# Fitting a nanobody to an arginine-rich site on a rhodanese domain

This site on a rhodanese domain-containing protein from Alphaproteobacteria posed a mixed chemical problem. Arginines and serines lay among nonpolar proline, leucine and methionine side chains, so a binder had to cover greasy patches while compensating polar groups for the water they lost.

Target sequence: MSNVSRRGFIGASMAGLALASSAKAGVITSDIDAGALRPSKTTPLGLYLSPTAAHKAMQQDPEILFVDVRDPIEITFVGHPEGLDRIVPLMVATHRVDPRSGQYRMAQNPNVVAEFEALLREKGKSKADPLFVTCRSGSRSAHAVRVLIQAGFTNVWNLTEGFEGDTNDQGARALNGWRNAGLPWGYQLAPGVAWQRPAG

Starting nanobody: EVQLVESGGGLVQAGGSLRLSCAASGFTNSIFITTWYRQAPGKEREWVAAIDSLGYTQYADSVKGRFTISRDNSKNTVYLQMNSLKPEDTAVYYCNVSQYGFFSDVRYYWGQGTQVTVSS

The two are predicted to dock like this:
């Protein structure tokens, strides 16, 4: 039950098992004060995790799916949490410039729901199984979770601090987040983690 | 860039109602959240209600059951219906839009505010 890798499906065996005991594994405990969250980080299900709580939960149950919704270019330059099952970007940069802001435009990924559903099928999971969603600092992932809730996902959690965390008064990301918490991270993508678009 | 214009503030007796409007333009994508904040004299600005681009709503505990946030997509306008108003609701009400920019976290846009005064 708790003996498999953090990144793979972990057997919750069904064959007359037992239910033995499901007591210790699979408990997901939040350490987030929901009343302190900005609306941009909240979700209708109210399921929130700090990086430390998310990491602990995935150590106890490596079958929990863990998805990053940042642009792959962010992963390349900034890094990502160890233990991701997939990158499913909410938005990606384009080559077109927004004349109002002088920045490159971001394009929404129209296939977000389909790509999450494909991951569930690949891993043998349902929309009721635990799914953790992260981004840079918790706002894009909150939106992704809201989209997933509309699509019938019932056990999706927002990592409210994301990978890099929130900015301080000087604009530096030095307050919170997966990387600042000292949790395992890197640049190299394990097999299967890269963004996978459905065949056209 | 996003531009926001609030209206609908005024003086009202306790127990009365007002409807605030926030007209918005200039969105660069369809991923945003509109939040009403309020600020009483000498106090910090606090959020009271929010509606995201998918239609999900949220309310601070202090206004639940009395305030309703809604959106009219044909006018790009978000409304805050305020019922059963209390003197402690007296504040300048600000419309805020949080929208995602290029690799930046969330970009915040603010209106100039509209005064709501609730007399006892």
């Amino acid at each position: 039950m708790s003996n498999v890798s953090r990144r793979g499906f972990i057997g919750a065996s069904m064959a007359g098992l037992a239910l033995a005991s499901s007591a210790k594994a699979g408990v997901i405990t939040s350490d987030i004060d929901a009343g302190a969250l900005r609306p941009s980080k909240t979700t209708p299900l109210g399921l929130y995790l700090s990086p430390t709580a998310a990491h602990k939960a995935m150590q106890q149950d490596p079958e929990i799916l863990f998805v990053d919704v940042r642009d792959p270019i962010e992963i390349t330059f900034v890094g990502h949490p160890e233990g991701l099952d997939r990158i499913v970007p909410l938005m990606v940069a384009t080559h077109r410039v927004d004349p109002r802001s002088g920045q490159y435009r971001m394009a929404q990924n129209p296939n977000v729901v389909a790509e999450f559903e494909a991951l569930l099928r690949e891993k043998g999971k349902s929309k009721a199984d635990p799914l953790f969603v992260t981004c840079r600092s918790g706002s894009r992932s909150a939106h992704a979770v809201r989209v997933l809730i509309q699509a019938g996902f019932t056990n999706v959690w927002n990592l409210t601090e994301g990978f890099e965390g929130d900015t301080n008064d000087q604009g530096a990301r030095a307050l919170n987040g997966w990387r600042n918490a000292g949790l395992p991270w890197g640049y190299q993508l394990a097999p299967g983690v890269a963004w996978q678009r459905p065949a056209g | 860039e996003v531009q926001l214009v609030e209206s609908g503030g005024g003086l009202v007796q306790a127990g009365g109602s007002l409807r605030l409007s926030c007209a918005a333009s200039g969105f660069t994508n369809s991923i945003f959240i509109t939040t009403w904040y309020r600020q009483a004299p000498g106090k910090e600005r606090e959020w009271v209600a929010a509606i995201d681009s998918l239609g999900y709503t949220q309310y601070a505990d202090s206004v639940k059951g009395r305030f309703t946030i809604s959106r009219d997509n044909s006018k790009n306008t978000v409304y805050l219906q305020m019922n059963s108003l209390k003197p402690e609701d007296t504040a300048v009400y600000y419309c805020n839009v949080s929208q995602y920019g290029f690799f930046s976290d969330v970009r915040y846009y603010w209106g100039q505010g509209t005064q709501v005064t609730v007399s006892s």

All structures and binding outcomes described here came from computation, and none was measured. Residues are numbered sequentially along each chain, without an antibody numbering scheme.

In the starting model, binder Ile31 in CDR1 lay against target Leu90 and Met91, while binder Ile33, Trp47 and Ala50 gathered around target Pro39. CDR2 met the target helix carrying Arg146, and CDR3 reached toward target Arg136 and Arg173. Each variant was compared with the current lead, meaning the best design up to that point.

## 1. F103D

The CDR3 change F103D was predicted to improve binding. Phe103 had rested against target Ile73 and Glu74, with its backbone hydrogen-bonded to target Arg136. Aspartate gave up these contacts for a salt bridge with target Arg173, and the backbone of binder Phe102 took over the bond to Arg136. A carboxylate probably suited this basic neighborhood better than a phenyl ring, although contacts shifted elsewhere too. The variant became the current lead.

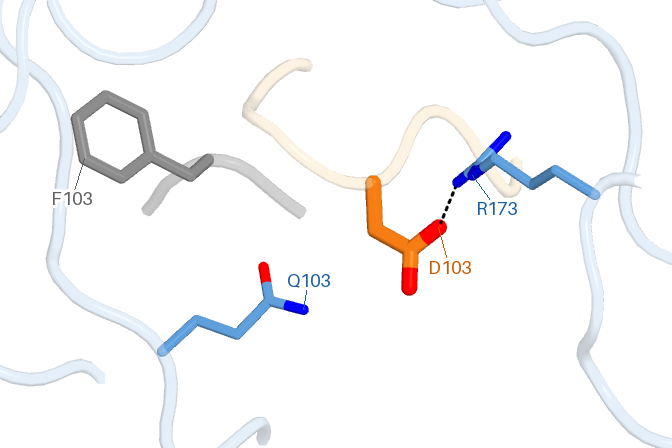
F103D near target Gln103 and Arg173 (blue), with the old side chain gray, the new one orange and the old binder laid onto the new pose. Throughout, dashed lines are the polar contacts of just the one model drawn; the text follows the consensus of the predictions, so the two can differ.

## 2. T28F and I31Q

Together, T28F and I31Q in CDR1 were predicted to impair binding severely. Thr28 had only grazed target Arg105, and phenylalanine found no stable partner. Ile31 had nestled among target Leu90, Met91, Gln108 and His143, whereas glutamine merely brushed the last two. Losing that nonpolar fit was the likelier cause, but the changes were not separated. Both were discarded.

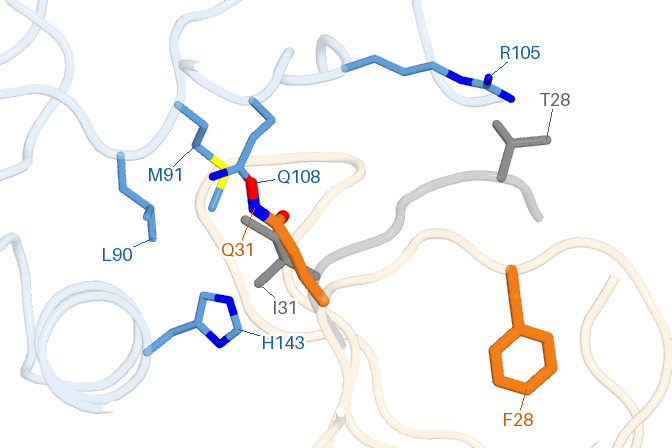
T28F and I31Q with target Leu90, Met91, Arg105, Gln108 and His143.

## 3. S104D and Y108R

Predicted binding stayed about the same with S104D and Y108R in CDR3. Ser104's hydrogen bond to target Ser137 gave way to glancing contacts from aspartate. Binder Tyr108 had no lasting contact in the current lead, and its replacement lay against target Arg38, bringing like charges together. Neither change looked chemically attractive, so the contacts did not explain the tolerance. The current lead was retained.

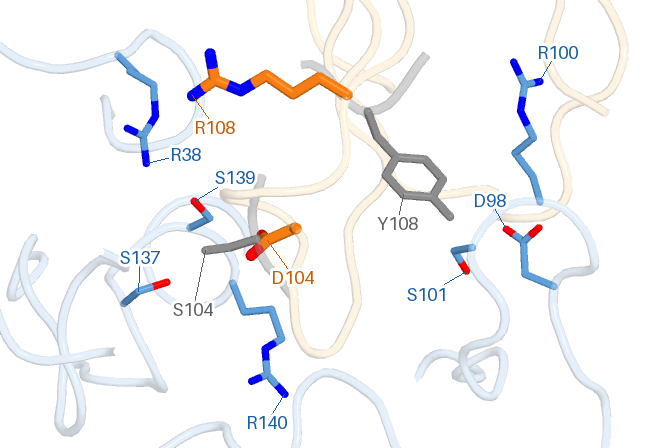
S104D and Y108R amid target residues including Arg38, Ser137, Ser139 and Arg140.

## 4. R107E and Y108E

R107E and Y108E, also in CDR3, left predicted binding essentially unchanged. Neither original residue had engaged the target consistently, and the glutamates only skimmed target Ser101 and Arg100, respectively. Hydrogen bonds appeared elsewhere, from binder Thr28 and Tyr56, without a net benefit. Extra negative charge alone was apparently insufficient, even at this basic site, and the pair was not kept.

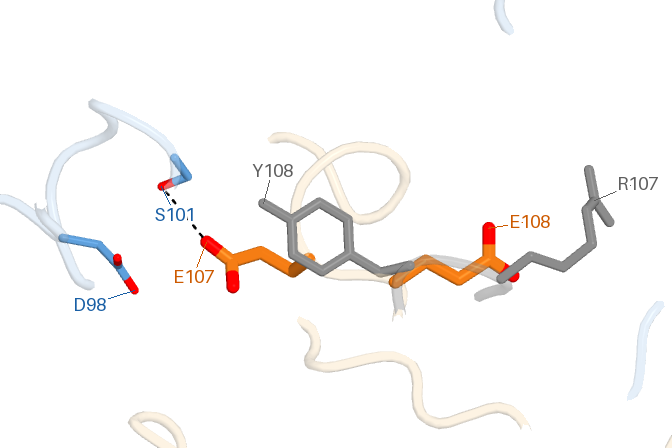
R107E and Y108E beside target Asp98 and Ser101, with the old binder superimposed on the new pose.

## 5. G101M

G101M in CDR3 was predicted to impair binding. The glycine backbone had hydrogen-bonded to target Arg140, while methionine made only faint contact with target Ser101 and Gln103. Binder Tyr100 picked up Arg140, but binder Trp47 and Ala50 came away from target Pro39. Glycine permits backbone shapes that other residues resist, so the change may have reshaped the loop and tilted the nanobody. Glycine stayed.

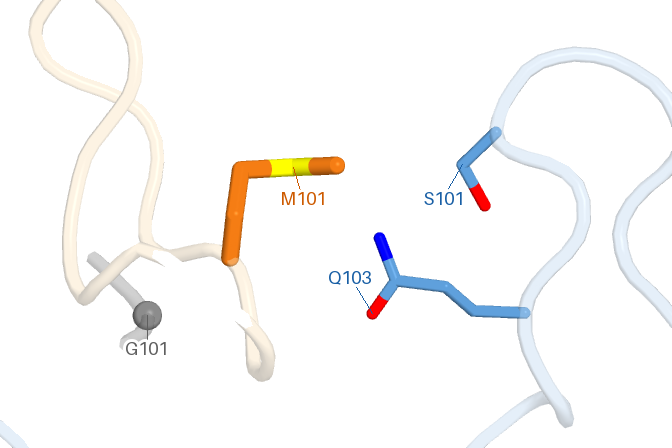
G101M alongside target Ser101 and Gln103.

## 6. Y56K and Y100L

Combining Y56K in CDR2 with Y100L in CDR3 was predicted to impair binding greatly. Tyr56 had lain against target Pro44, Arg146 and Gln150. Tyr100 had contacted target Ser40 and His143 and hydrogen-bonded to the Ser40 backbone. The variant could not be placed reliably on the target, leaving its new contacts unknown. Removing both rings plausibly cost substantial packing, and the pair was rejected.

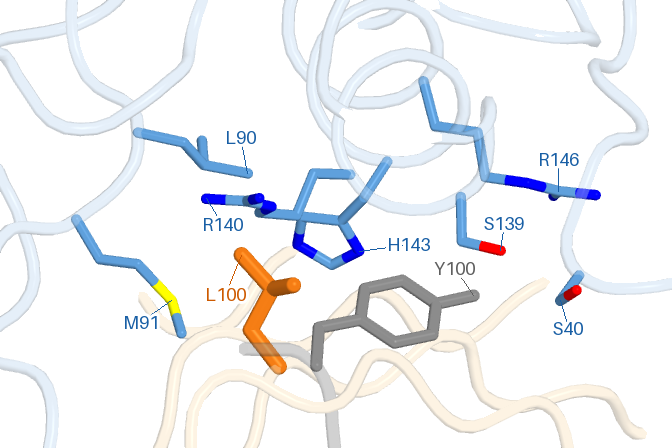
Y100L with target residues including Ser40, Met91, Ser139 and His143.

## 7. Y56T

On its own, Y56T in CDR2 was predicted to impair binding sharply. Threonine still reached target Pro44 but lost the tyrosine's contacts with target Arg146 and Gln150. A new hydrogen bond from binder Gln58 to that arginine did not make up the difference. The tyrosine seemed to bridge a target loop and helix across a gap too wide for threonine, and it remained in the current lead.

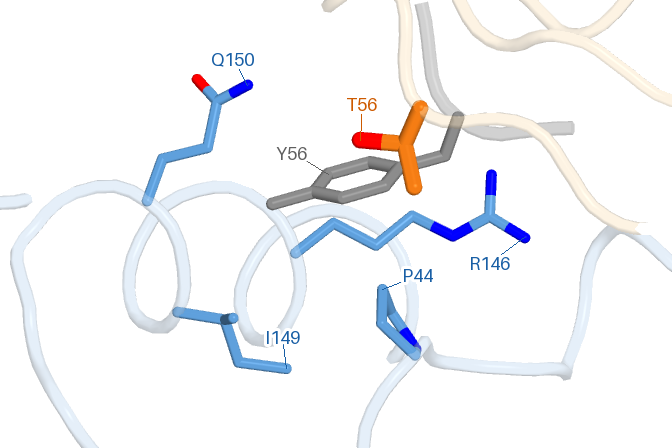
Y56T among target Pro44, Arg146, Ile149 and Gln150.

## 8. S98E and R107Y

The CDR3 pair S98E and R107Y was predicted to improve binding. Both positions had lacked steady partners. Glu98 now formed a salt bridge with target Arg38 and hydrogen bonds with target Ser40 and Ser139, while Tyr107 settled against target Ser101 and Gln103. Binder Tyr56 and Tyr100 also gained hydrogen bonds, to target Thr42 and Arg146 respectively.

Glutamate's reach and tyrosine's broad face could each have helped, so neither could take sole credit. Both joined F103D in the current lead.

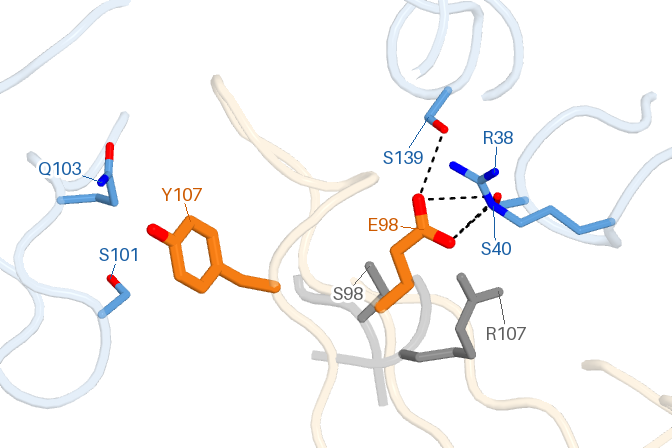
S98E and R107Y with target Arg38, Ser40, Ser101, Gln103 and Ser139.

## 9. E98R and F102Q

Introducing E98R and F102Q into CDR3 was predicted to impair binding. Arginine replaced Glu98's salt bridge and hydrogen bonds with a like-charge encounter at target Arg38. Phe102 had covered target Glu74, Ala93 and Met106; glutamine kept Met106 and the backbone bond to target Arg136, but shifted toward target Tyr104. Charge repulsion, reduced nonpolar contact or both could have been responsible. Neither change was carried forward.

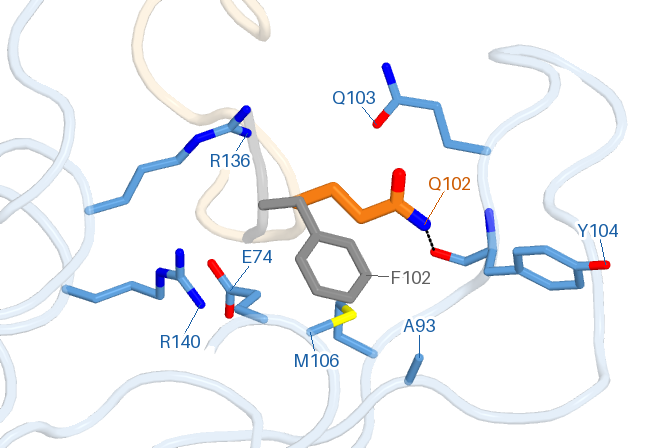
F102Q with target residues including Glu74, Ala93, Tyr104, Met106 and Arg136.

## 10. D103L and Y108E

D103L with Y108E, both in CDR3, was predicted to impair binding. In the current lead, Asp103 formed salt bridges with target Arg136 and Arg173, whereas leucine offered only a backbone hydrogen bond to Arg136. Glu108 gained a salt bridge with target Arg38, which the tyrosine had scarcely reached. Because Y108E had been tolerated in variant 4, albeit in another background, losing the acid at binder position 103 was the stronger suspect. The pair was dropped.

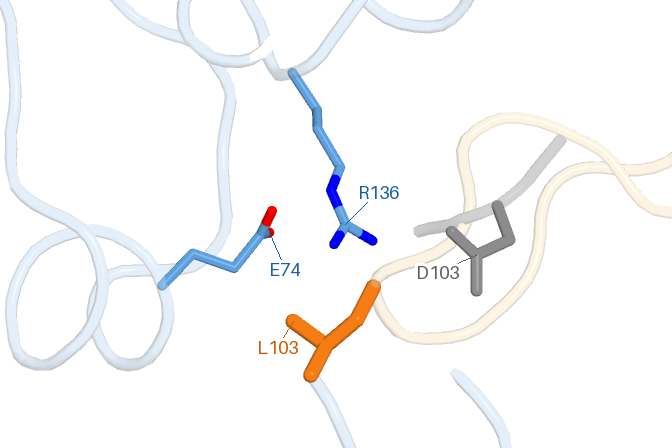
D103L near target Glu74 and Arg136, with the old binder overlaid on the new pose.

## 11. Y56H and Y100K

A large impairment of binding was predicted for Y56H in CDR2 with Y100K in CDR3. Histidine preserved contact with target Pro44 and Arg146 but lost target Thr43 and the hydrogen bond to Thr42. Lysine lay against target Met91 and Gln108, abandoning Tyr100's network with target Ser40, Ser139, His143 and Arg146. A flexible cation probably fitted this basic region poorly, though the smaller ring at binder position 56 may also have mattered. Both tyrosines stayed.

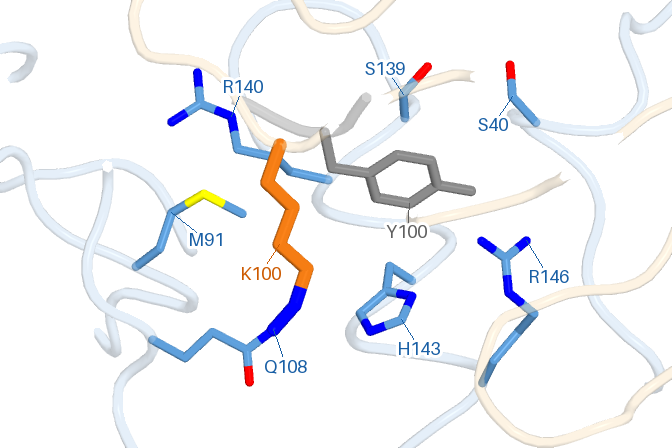
Y100K amid target residues including Ser40, Met91, Gln108, His143 and Arg146.

## 12. I31S and I33Y

In CDR1, I31S and I33Y were predicted to impair binding heavily. Serine exchanged Ile31's packing against target Met91, Gln108 and His143 for a hydrogen bond to that glutamine. Tyr33 maintained the isoleucine's contacts with target Pro39 and Ser40, hydrogen-bonded to the Pro39 backbone and reached target Arg146. As in variant 2, a polar residue at binder position 31 may have left nonpolar surface poorly covered, though the bulk of Tyr33 could have contributed. The variant was set aside.

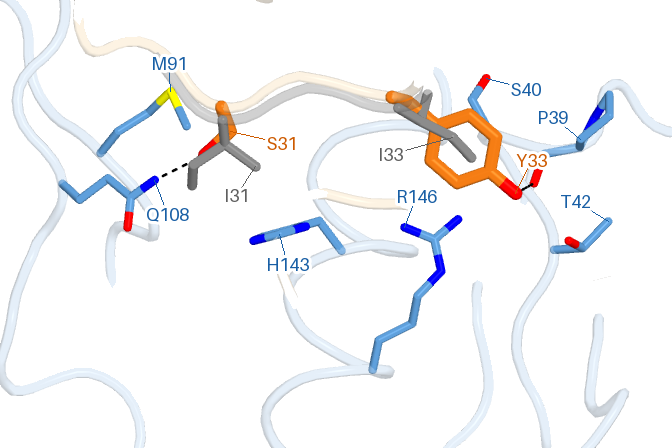
I31S and I33Y with target residues including Pro39, Ser40, Met91, Gln108 and His143.

## 13. Y56G and Y107R

Y56G in CDR2 and the reversion Y107R in CDR3 were predicted to impair binding drastically. Glycine kept none of Tyr56's contacts with target Thr42, Thr43, Pro44 and Arg146. Arginine only grazed target Gln103, where Tyr107 had rested against both it and target Ser101. The result was consistent with variant 7, but could not establish Tyr107's separate worth. The current lead stood.

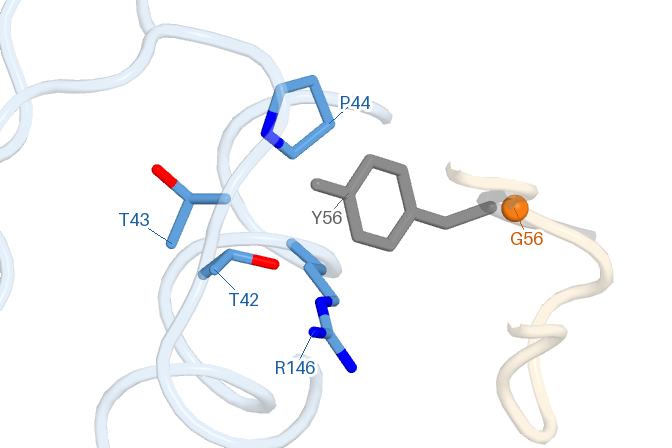
Y56G beside target Thr42, Thr43, Pro44 and Arg146.

## 14. E98Q and D103E

With E98Q and D103E in CDR3, predicted binding held roughly level. Glu103 preserved the salt bridges to target Arg136 and Arg173 and added contact with target Gln103, suggesting that charge mattered more than length. Gln98 lost the salt bridge to target Arg38 and only brushed target Ser40 and Ser139. Either Glu98's network was less important than it looked, or Glu103 offset its loss. Neither change was adopted.

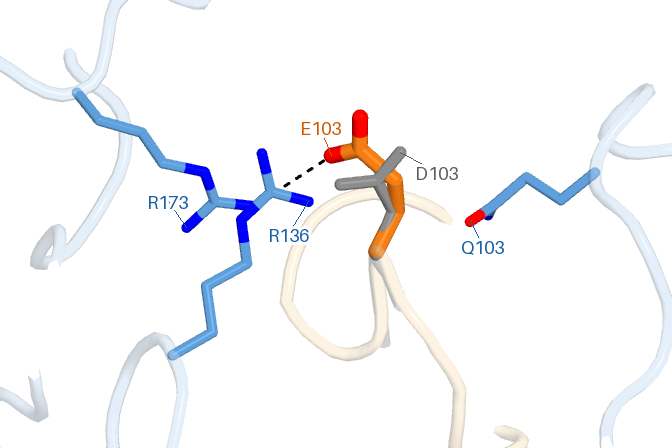
D103E with target Gln103, Arg136 and Arg173.

## 15. S53D and Q58V

Making S53D and Q58V in CDR2 was predicted to improve binding. Ser53 had hardly reached target His143, and aspartate formed a hydrogen bond with it. Gln58 had leaned on target Thr42, whereas valine joined the nonpolar cluster around target Pro39. Binder Asp52 lost its packing against target Arg146 but kept the salt bridge. The benefit could have come from the new hydrogen bond, better enclosure of the proline or both. This variant became the current lead.

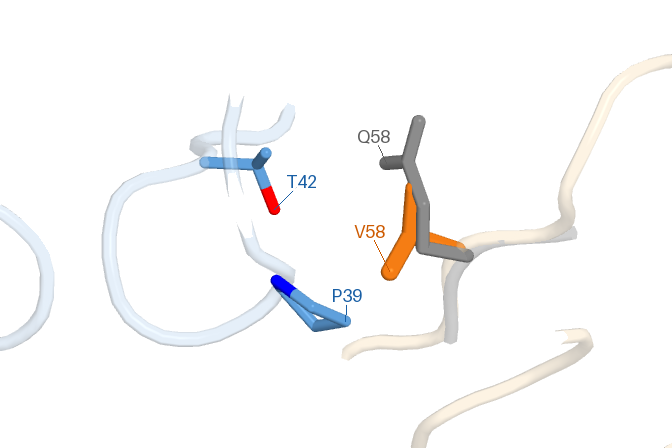
Q58V next to target Pro39 and Thr42.

## 16. Y56N

The single CDR2 change Y56N was predicted to impair binding. Tyr56 had hydrogen-bonded to target Thr42 and spread across target Thr42, Thr43, Pro44 and Arg146. Asparagine managed only light contact with target Pro44, Arg146 and Gln150. As with threonine, a short polar side chain seemed unable to replace the ring's reach and surface, so tyrosine was retained.

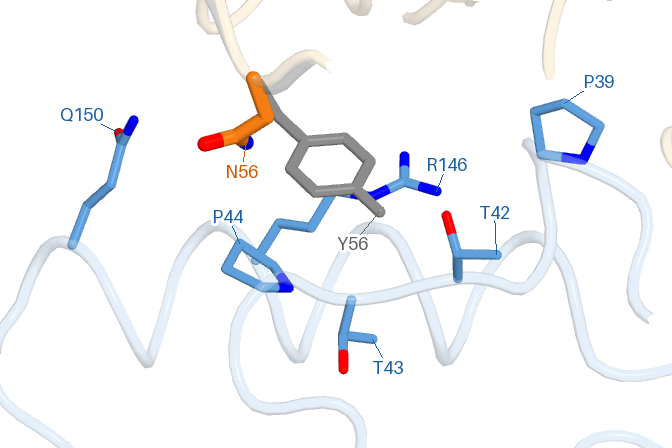
Y56N with target Pro39, Thr42, Thr43, Pro44, Arg146 and Gln150.

## What this target wants from a binder

The best design overall was variant 15, carrying S53D, Q58V, S98E, F103D and R107Y. Together these changes were predicted to improve binding greatly over the start, and the interface was modelled with confidence.

Final nanobody: EVQLVESGGGLVQAGGSLRLSCAASGFTNSIFITTWYRQAPGKEREWVAAIDDLGYTVYADSVKGRFTISRDNSKNTVYLQMNSLKPEDTAVYYCNVEQYGFDSDVYYYWGQGTQVTVSS

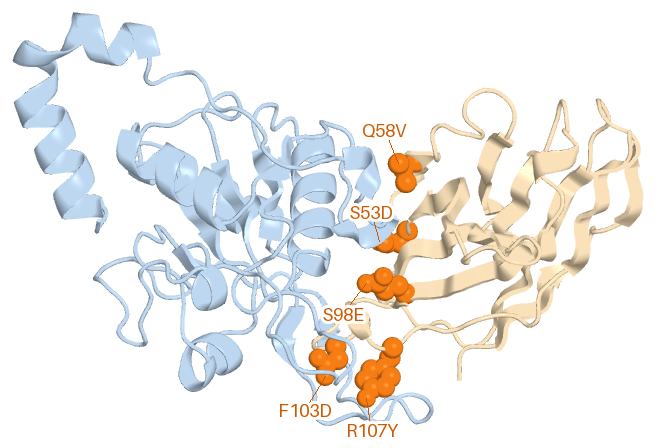
The whole final complex, with the target pale blue, the binder pale orange and side chains that differ from the start as orange spheres.

The predictions favored tyrosine at binder position 56, spanning target Pro44 and Arg146, and an acid at binder position 103, facing target Arg136 and Arg173. They also preferred glycine to methionine at binder position 101. These lessons had the firmest support because single changes tested them.

Evidence from paired changes favored nonpolar Ile31 against target Met91, with aromatic Tyr100, Phe102 and Tyr107 in CDR3. The best model also enclosed target Pro39 with binder Ile33, Trp47, Ala50 and Val58. Its Asp52, Asp53 and Glu98 met target Arg146, His143 and Arg38, respectively, although their individual contributions remained unresolved.

The predictions disfavored shrinking binder Tyr56, as well as variants that made binder position 31 polar, replaced its Tyr100 or removed its acid at 103. Simply adding negative charge brought no predicted gain. Overall, they favored acids placed within reach of specific partners, with the surrounding aromatic and aliphatic packing preserved.